Engineer: The target is the nucleotide exchange factor GrpE from Actinomycetes, with this sequence: MSGTEQGGTASDHAVETTLETTIADELLDQALAERRALVQLCLYALDRARSAGVVERLEEGLAAIGVTAVRPDGERFDPSRHEAGGTVPTPDASLDGVVAETEVVGFADRGRTLRAPIVTVYTAR

The starting binder is a nanobody, numbered sequentially along its chain: EVQLVESGGGLVQAGESLRLSCAASGSISSFDYMGWYRQPPGKQREGVAAIFDDDKAAYAESVKGRFAISKANAKNTVYLQMNSLRPEDTAVYYCKVRVKGEYYWGQGTQVTVSS

Predicted starting complex, target first:
């Protein structure tokens, strides 16, 4: 068993392995880019859907690949997680700063925010 | 069309304060929403503070008690007072407004907090 020949053979294997790794990385990058593009098309369609069934189907399919809807109705408004679209007055002081309604559904992709939900926030008056 | 220009960023030591300004080209009394966002190096942009047309404010947990958002309608300017700065507050800071259902962003101002 010649270690010198194994070194030359190992060098050939290292080059082949590096090339295979580079090709795999490029294919993965392309697949992830295509996935992101398809997700954006699904969000475009979801925002314009006029049927609750279509919305539900799109959300279900997105959830299956880890893209989950965010509807923070009833949560406290948090600018790190929500976008404010407006306010609505309430006589109930306990609701001050609470999300009244989700105007545009947010989405997260396996924990990473794709878009924050746009919400209406209660203001006590 | 609304133009926003942030200023007041810079390099400071941990524990120091900065005040950011966002000058608007239109009357800020017509804005539904004004907020400050930041993008730390290598991370997603995140909201830090919001102020509504009734002057009520909301803050991200990471900045509550240290940051204060305010506005001066007469100056068409939104402010972010940042106290007790920490290295993790290092970011490009942006202001954002909503006018008639449309959002507008400033170009950003760099804040760097050294330990």
């Amino acid at each position: 068993m010649s270690g010198t020949e194994q070194g030359g053979t190992a060098s050939d294997h290292a080059v082949e392995t590096t090339l295979e790794t580079t090709i795999a990385d490029e294919l993965l990058d392309q697949a992830l880019a295509e996935r992101r593009a398809l997700v954006q098309l699904c969000l475009y369609a979801l925002d314009r859907a006029r049927s609750a069934g279509v919305v539900e189907r799109l959300e279900e399919g997105l959830a299956a690949i880890g893209v989950t809807a965010v509807r923070p109705d009833g949560e406290r408004f948090d600018p790190s997680r929500h976008e404010a679209g407006g306010t609505v007055p309430t006589p109930d002081a306990s609701l001050d700063g609470v999300v009244a309604e989700t105007e545009v559904v947010g989405f997260a992709d396996r924990g990473r925010t794709l878009r924050a939900p746009i919400v209406t926030v209660y203001t006590a008056r | 069309e609304v133009q926003l220009v942030e200023s007041g960023g810079g390099l400071v030591q941990a524990g120091e304060s900065l005040r950011l300004s966002c000058a608007a080209s239109g009357s800020i009394s017509s804005f539904d929403y004004m907020g400050w966002y930041r993008q730390p190096p290598g991370k997603q942009r995140e909201g830090v503070a919001a102020i509504f047309d009734d002057d009520k404010a909301a803050y991200a947990e990471s900045v509550k008690g240290r940051f204060a958002i305010s506005k001066a309608n007469a100056k068409n300017t939104v402010y972010l007072q940042m106290n007790s700065l920490r290295p993790e507050d290092t970011a490009v800071y942006y202001c954002k407004v909503r006018v008639k259902g449309e959002y507008y962003w400033g170009q950003g101002t760099q804040v760097t907090v050294s330990s």

Analyst: All structures and changes in binding discussed here are computed, and none is confirmed by measurement.

Engineer: Does R98S, in the binder's CDR3, favour or disfavour binding?

Analyst: It is predicted to disfavour binding, so Arg98 stays. Arginine lies along the target's Gly85 and hydrogen bonds to its backbone, while serine keeps only the bond. New contacts form elsewhere, but the binder's Tyr37, Lys56 and Tyr103 lose hydrogen bonds. Serine may be too short to cover the backbone that a glycine leaves exposed.

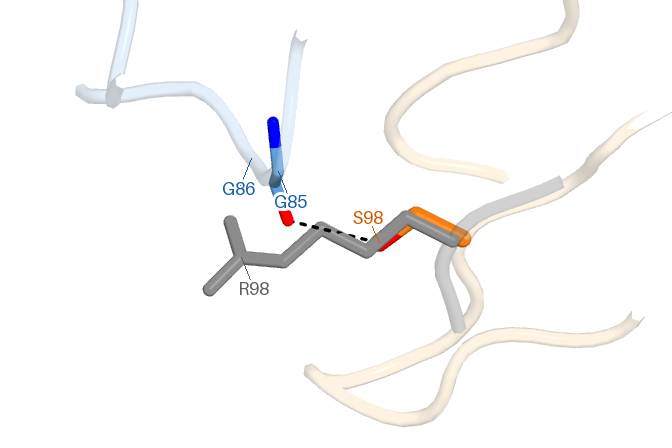
R98S near target Gly85 and Gly86, with the old binder laid onto the new pose, the old side chain gray, the new one orange and target residues blue. Only one of the repeated predictions is pictured each time, with dashes for its possible hydrogen bonds; the text follows the consensus of the predictions, so the two can differ.

Engineer: How does A58F, in CDR2, affect affinity?

Analyst: Predicted affinity increases, making this the best design so far. Alanine already meets the target's Phe77 and Pro79, and phenylalanine keeps both while reaching Gly97. An aromatic ring suits the rings of phenylalanine and proline, and probably buries more of this nonpolar patch. The binder's Asp54 also gains a hydrogen bond to target Thr123.

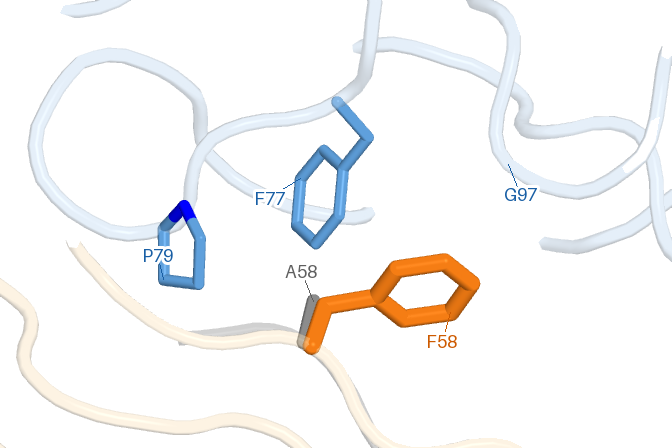
A58F with target Phe77, Pro79 and Gly97.

Engineer: Which binds more strongly, F52L or the best design so far?

Analyst: They look equivalent in the predictions, and Phe52 remains. In CDR2, leucine rests against the same target residues as phenylalanine: Phe77, Ala84, Thr87 and Val121. The binder's Asp53 adds a hydrogen bond to Thr87. This mostly nonpolar surface seems to accept a hydrophobic side chain without needing a ring.

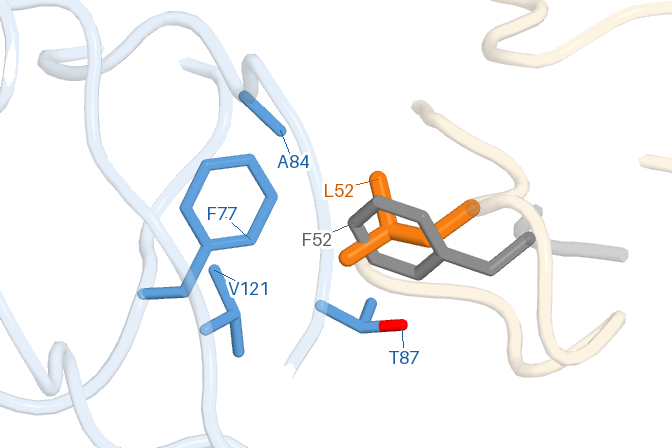
F52L with target Phe77, Ala84, Thr87 and Val121.

Engineer: Does D54Y+Y59Q, both in CDR2, compromise recognition of the target?

Analyst: No, predicted recognition is unaffected, and the pair is not kept. Asp54 hydrogen bonds to target Thr123, whereas tyrosine leans on target Arg125 and bonds to it instead. Position 59 stays marginal, with tyrosine grazing target Asp78 and Pro79 and glutamine only Pro79. This may be an even exchange of contacts, though the two effects cannot be separated.

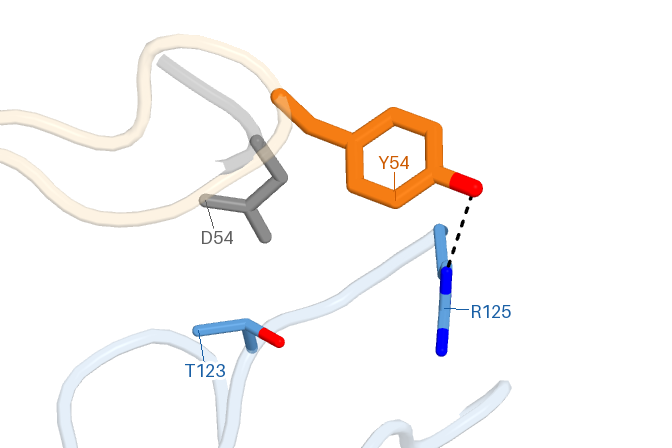
D54Y with target Thr123 and Arg125.

Engineer: Is R98V favourable or unfavourable for binding?

Analyst: Unfavourable by prediction, so it is dropped. Valine gives up both the hydrogen bond and the packing at target Gly85, and only brushes Ala84. The binder's Asp54 and Tyr103 lose hydrogen bonds too. A short, branched side chain apparently cannot reach along this loop.

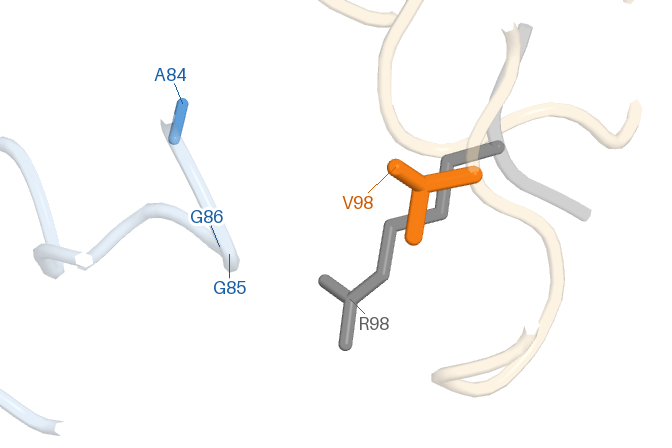
R98V with target Ala84, Gly85 and Gly86.

Engineer: What is the effect of F52W+Y103F on affinity?

Analyst: Computed affinity decreases, and neither replacement is kept. Tryptophan retains target Ala84, Thr87 and Val121 but loses Phe77. In CDR3, phenylalanine lacks the hydroxyl of Tyr103, and the hydrogen bond to the backbone of target Ala84 gives way to faint contacts. Either loss could be responsible, and a new salt bridge from binder Asp54 to target Arg125 does not make up for it.

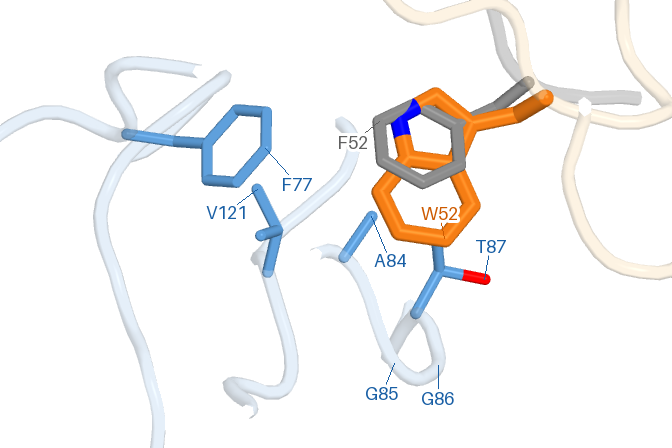
F52W with target residues including Phe77, Ala84, Thr87 and Val121.

Engineer: How does R98H rank against the best design so far?

Analyst: The best design so far is predicted to bind more strongly, and it stands. Histidine still sits against target Gly85 but makes no hydrogen bond to its backbone. Its shorter, stiffer side chain may fit this stretch less well than arginine's flexible one.

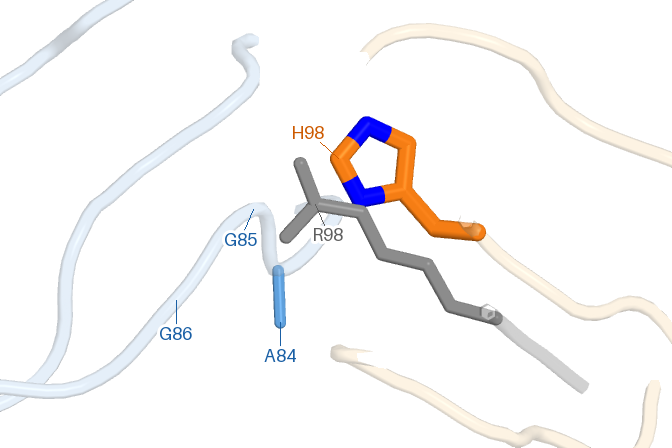
R98H with target Ala84, Gly85 and Gly86.

Engineer: Is recognition compromised by S30P+R98V?

Analyst: Yes, in the predictions it is, and the pair is discarded. Position 30, in CDR1, makes no lasting contact as serine or proline. Val98 again loses target Gly85, and the binder's Tyr37 and Tyr103 lose hydrogen bonds. Since R98V is unfavourable alone, it is the likely cause.

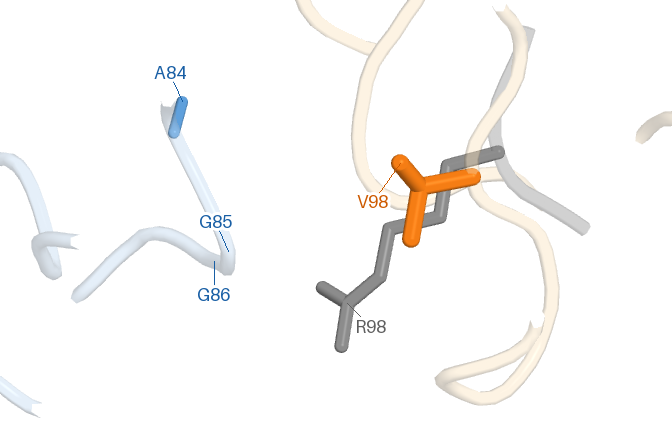
R98V with target Ala84, Gly85 and Gly86.

Engineer: Does R98L help or hinder binding?

Analyst: It is predicted to do neither, so Arg98 remains. Leucine lies against target Gly85 without a hydrogen bond, and the binder's Asp54 and Lys56 lose contacts with target Thr123. Charge and hydrogen bonding therefore look dispensable at position 98, provided an aliphatic chain reaches far enough. Histidine also reaches Gly85, and the contacts alone do not explain why it fares worse.

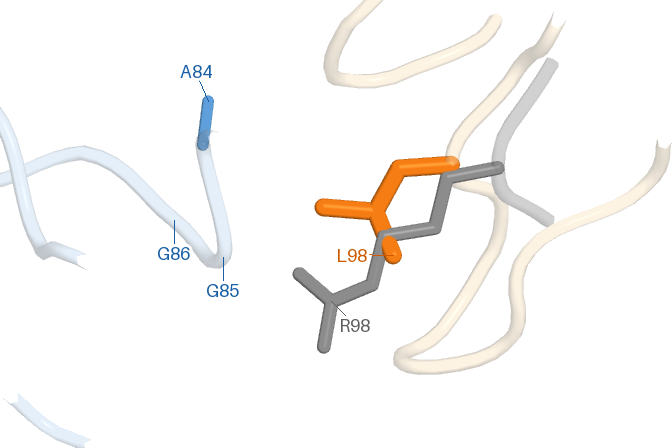
R98L with target Ala84, Gly85 and Gly86.

Engineer: What does D32E+G101R do to affinity?

Analyst: Affinity is predicted to rise, and both replacements join the best design so far. Neither Asp32 in CDR1 nor Gly101 in CDR3 has a stable contact. Now Glu32 grazes target Gly85, and Arg101 just reaches target Glu103, which has the opposite charge. Such light contacts hardly explain the gain, and neither replacement can be credited alone.

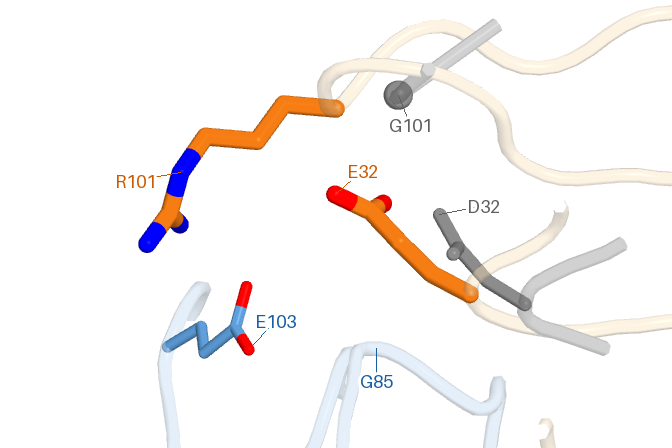
D32E+G101R with target Gly85 and Glu103.

Engineer: Between Y33V and the best design so far, which is the stronger binder?

Analyst: The variant appears stronger in the predictions and is carried forward. In CDR1, valine meets target Ala84 just as tyrosine does. Nearby, the binder's Tyr103 takes over from Tyr37 in lying against target Glu83. The smaller side chain may let its neighbours settle around this loop, although its own contact shows no reason for the gain.

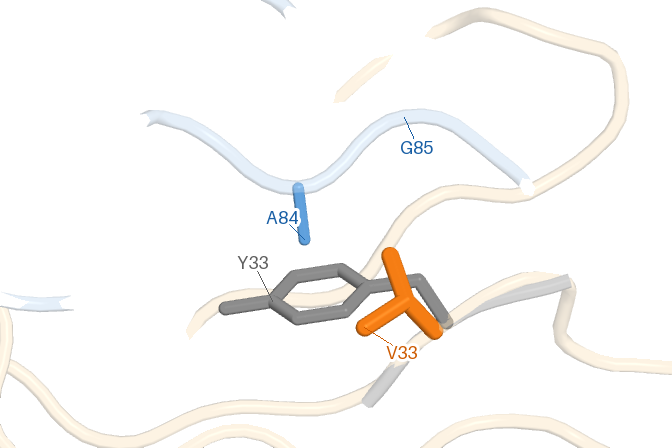
Y33V with target Ala84 and Gly85.

Engineer: Does A50D, in CDR2, impair recognition?

Analyst: No, modelled recognition is unchanged, and Ala50 stays. Aspartate keeps alanine's contact with target Phe77 and adds Ala84, while binder Val33 reaches target Gly85. However, binder Tyr37 loses its hydrogen bond to target Glu83. The extra contact may be offset by that loss and by placing a charge against nonpolar residues.

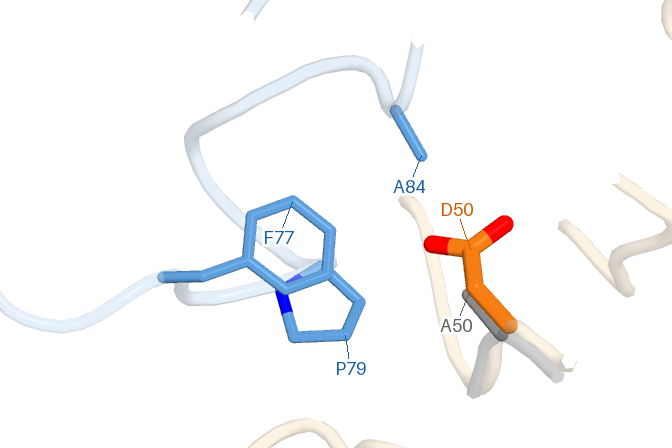
A50D with target Phe77, Pro79 and Ala84.

Engineer: Does K96R+R101N, both in CDR3, favour or disfavour binding?

Analyst: Neither, according to the predictions, and the pair is left out. Arg96 preserves the salt bridge that Lys96 makes with target Glu83. Arg101 forms a salt bridge with target Glu103 in the best design so far, and asparagine loses it. Either basic residue seems to serve at 96, and the bridge from 101 may matter little, unless the effects cancel.

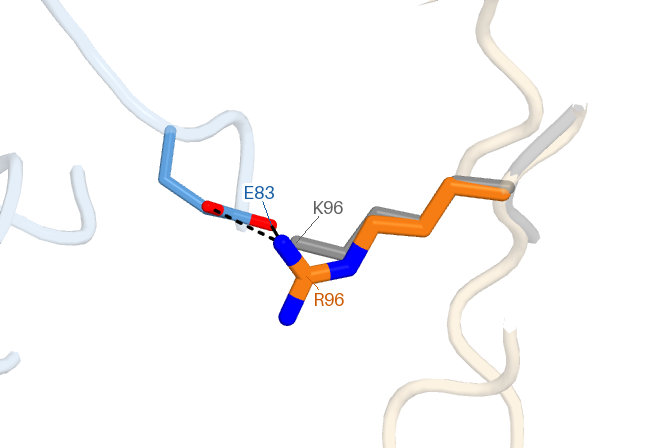
K96R with target Glu83.

Engineer: How does affinity respond to F58D+K96R?

Analyst: Predicted affinity falls sharply, and the pair is rejected. Asp58 still meets target Phe77 and Pro79 but not Gly97, and binder Lys56 comes away from target Thr123. Arg96 keeps the salt bridge to target Glu83. Because K96R also appears in a neutral variant, the likelier cause is swapping a ring for a small, charged group on a nonpolar patch.

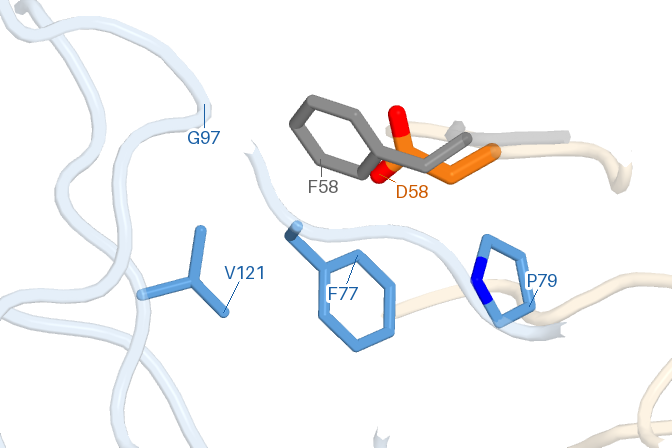
F58D with target Phe77, Pro79, Gly97 and Val121.

Engineer: Where does Y59F rank against the best design so far?

Analyst: The two are level in predicted binding, so Tyr59 is retained. Both rings only skim target Pro79, which suggests that the hydroxyl contributes little at this edge of the interface.

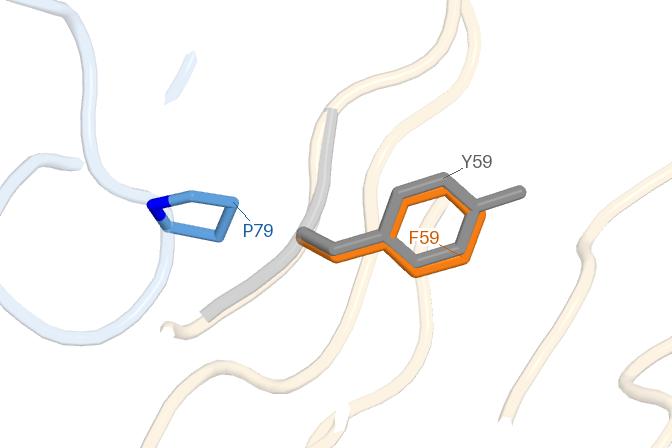
Y59F with target Pro79.

Engineer: Does recognition suffer with Y59L?

Analyst: No, it is expected to stay the same, and Tyr59 again remains. Leucine makes the same glancing contact with target Pro79, so the ring itself seems unnecessary here.

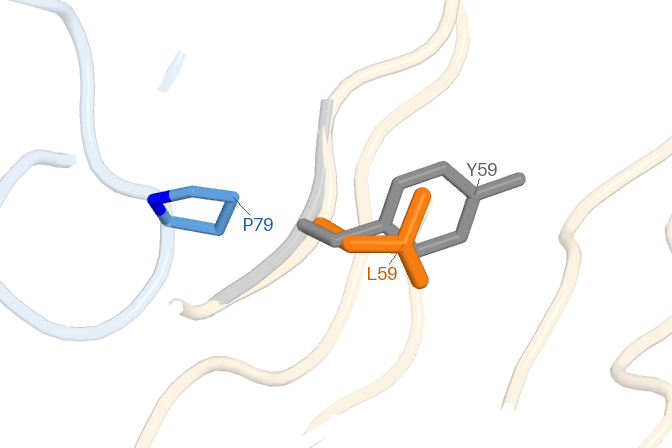
Y59L with target Pro79.

Engineer: Does F58V work for or against binding?

Analyst: The prediction is strongly against, so Phe58 stays. Valine touches target Phe77 and Pro79 but falls short of Gly97. Binder Ala50 also loses target Phe77, and binder Phe52 loses target Gly86. Being hydrophobic is apparently not enough: alanine, aspartate and valine all miss Gly97, suggesting that this site needs the breadth of a ring.

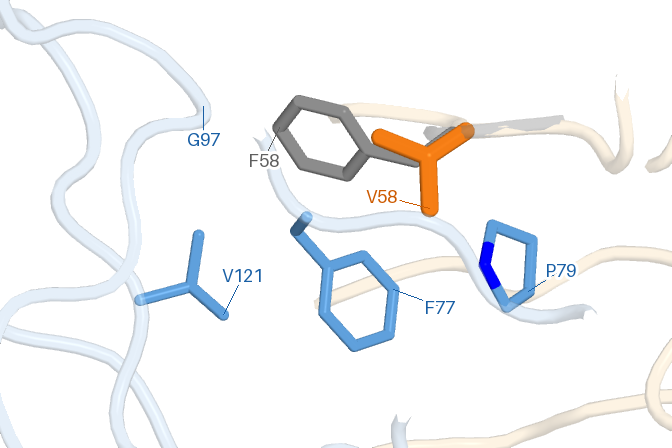
F58V with target Phe77, Pro79, Gly97 and Val121.

Engineer: What effect does R101G have on affinity?

Analyst: No discernible effect is predicted, and Arg101 is kept. Glycine loses the salt bridge to target Glu103, and binder Phe52 loses target Gly86. The bridge seems to add little, perhaps because water competes for such charges. This hints that Glu32 matters more in D32E+G101R, but D32E is never tested alone and position 33 has since changed.

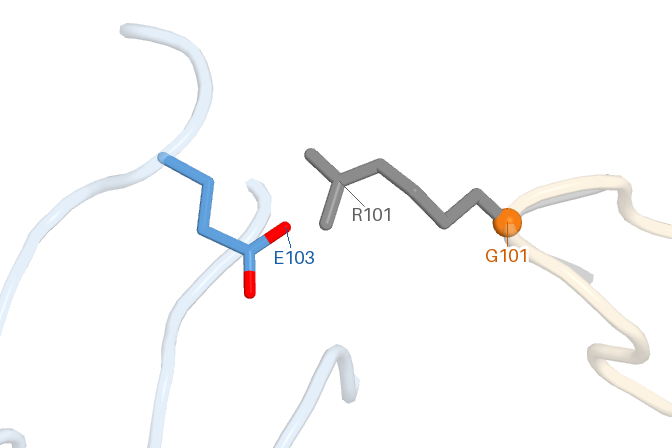
R101G with target Glu103.

Engineer: Which design is the best overall?

Analyst: The one carrying D32E+Y33V+A58F+G101R. It is predicted to bind far better than the starting nanobody, and its modelled interface is confident. Its sequence is: EVQLVESGGGLVQAGESLRLSCAASGSISSFEVMGWYRQPPGKQREGVAAIFDDDKAFYAESVKGRFAISKANAKNTVYLQMNSLRPEDTAVYYCKVRVKREYYWGQGTQVTVSS

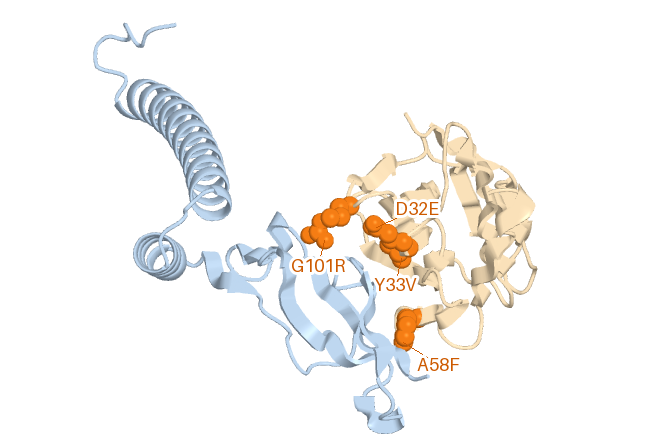
The final complex, with the target pale blue, the binder pale orange and the side chains that differ from the start as orange spheres.

Engineer: What does this target want from a binder?

Analyst: Above all, the predictions favour a broad aromatic side chain at binder position 58, covering target Phe77, Pro79 and Gly97. Beside it, position 52 suits phenylalanine or leucine against target Phe77, Ala84, Thr87 and Val121.

Along the target loop from Glu83 to Gly85, they favour valine over tyrosine at binder position 33, and arginine or leucine at 98. Lysine or arginine at 96 pairs with Glu83, and the binder's Tyr37 and Tyr103 hydrogen bond to Glu83 and the Ala84 backbone. Binder Lys56 pairs with target Asp96, though it is never varied. Glu32 and Arg101 are favoured together, yet position 101 tolerates losing its charge, and position 59 accepts several side chains.

The predictions argue against small or acidic residues at 58, against serine, valine or histidine at 98, and against combining tryptophan at 52 with phenylalanine at 103.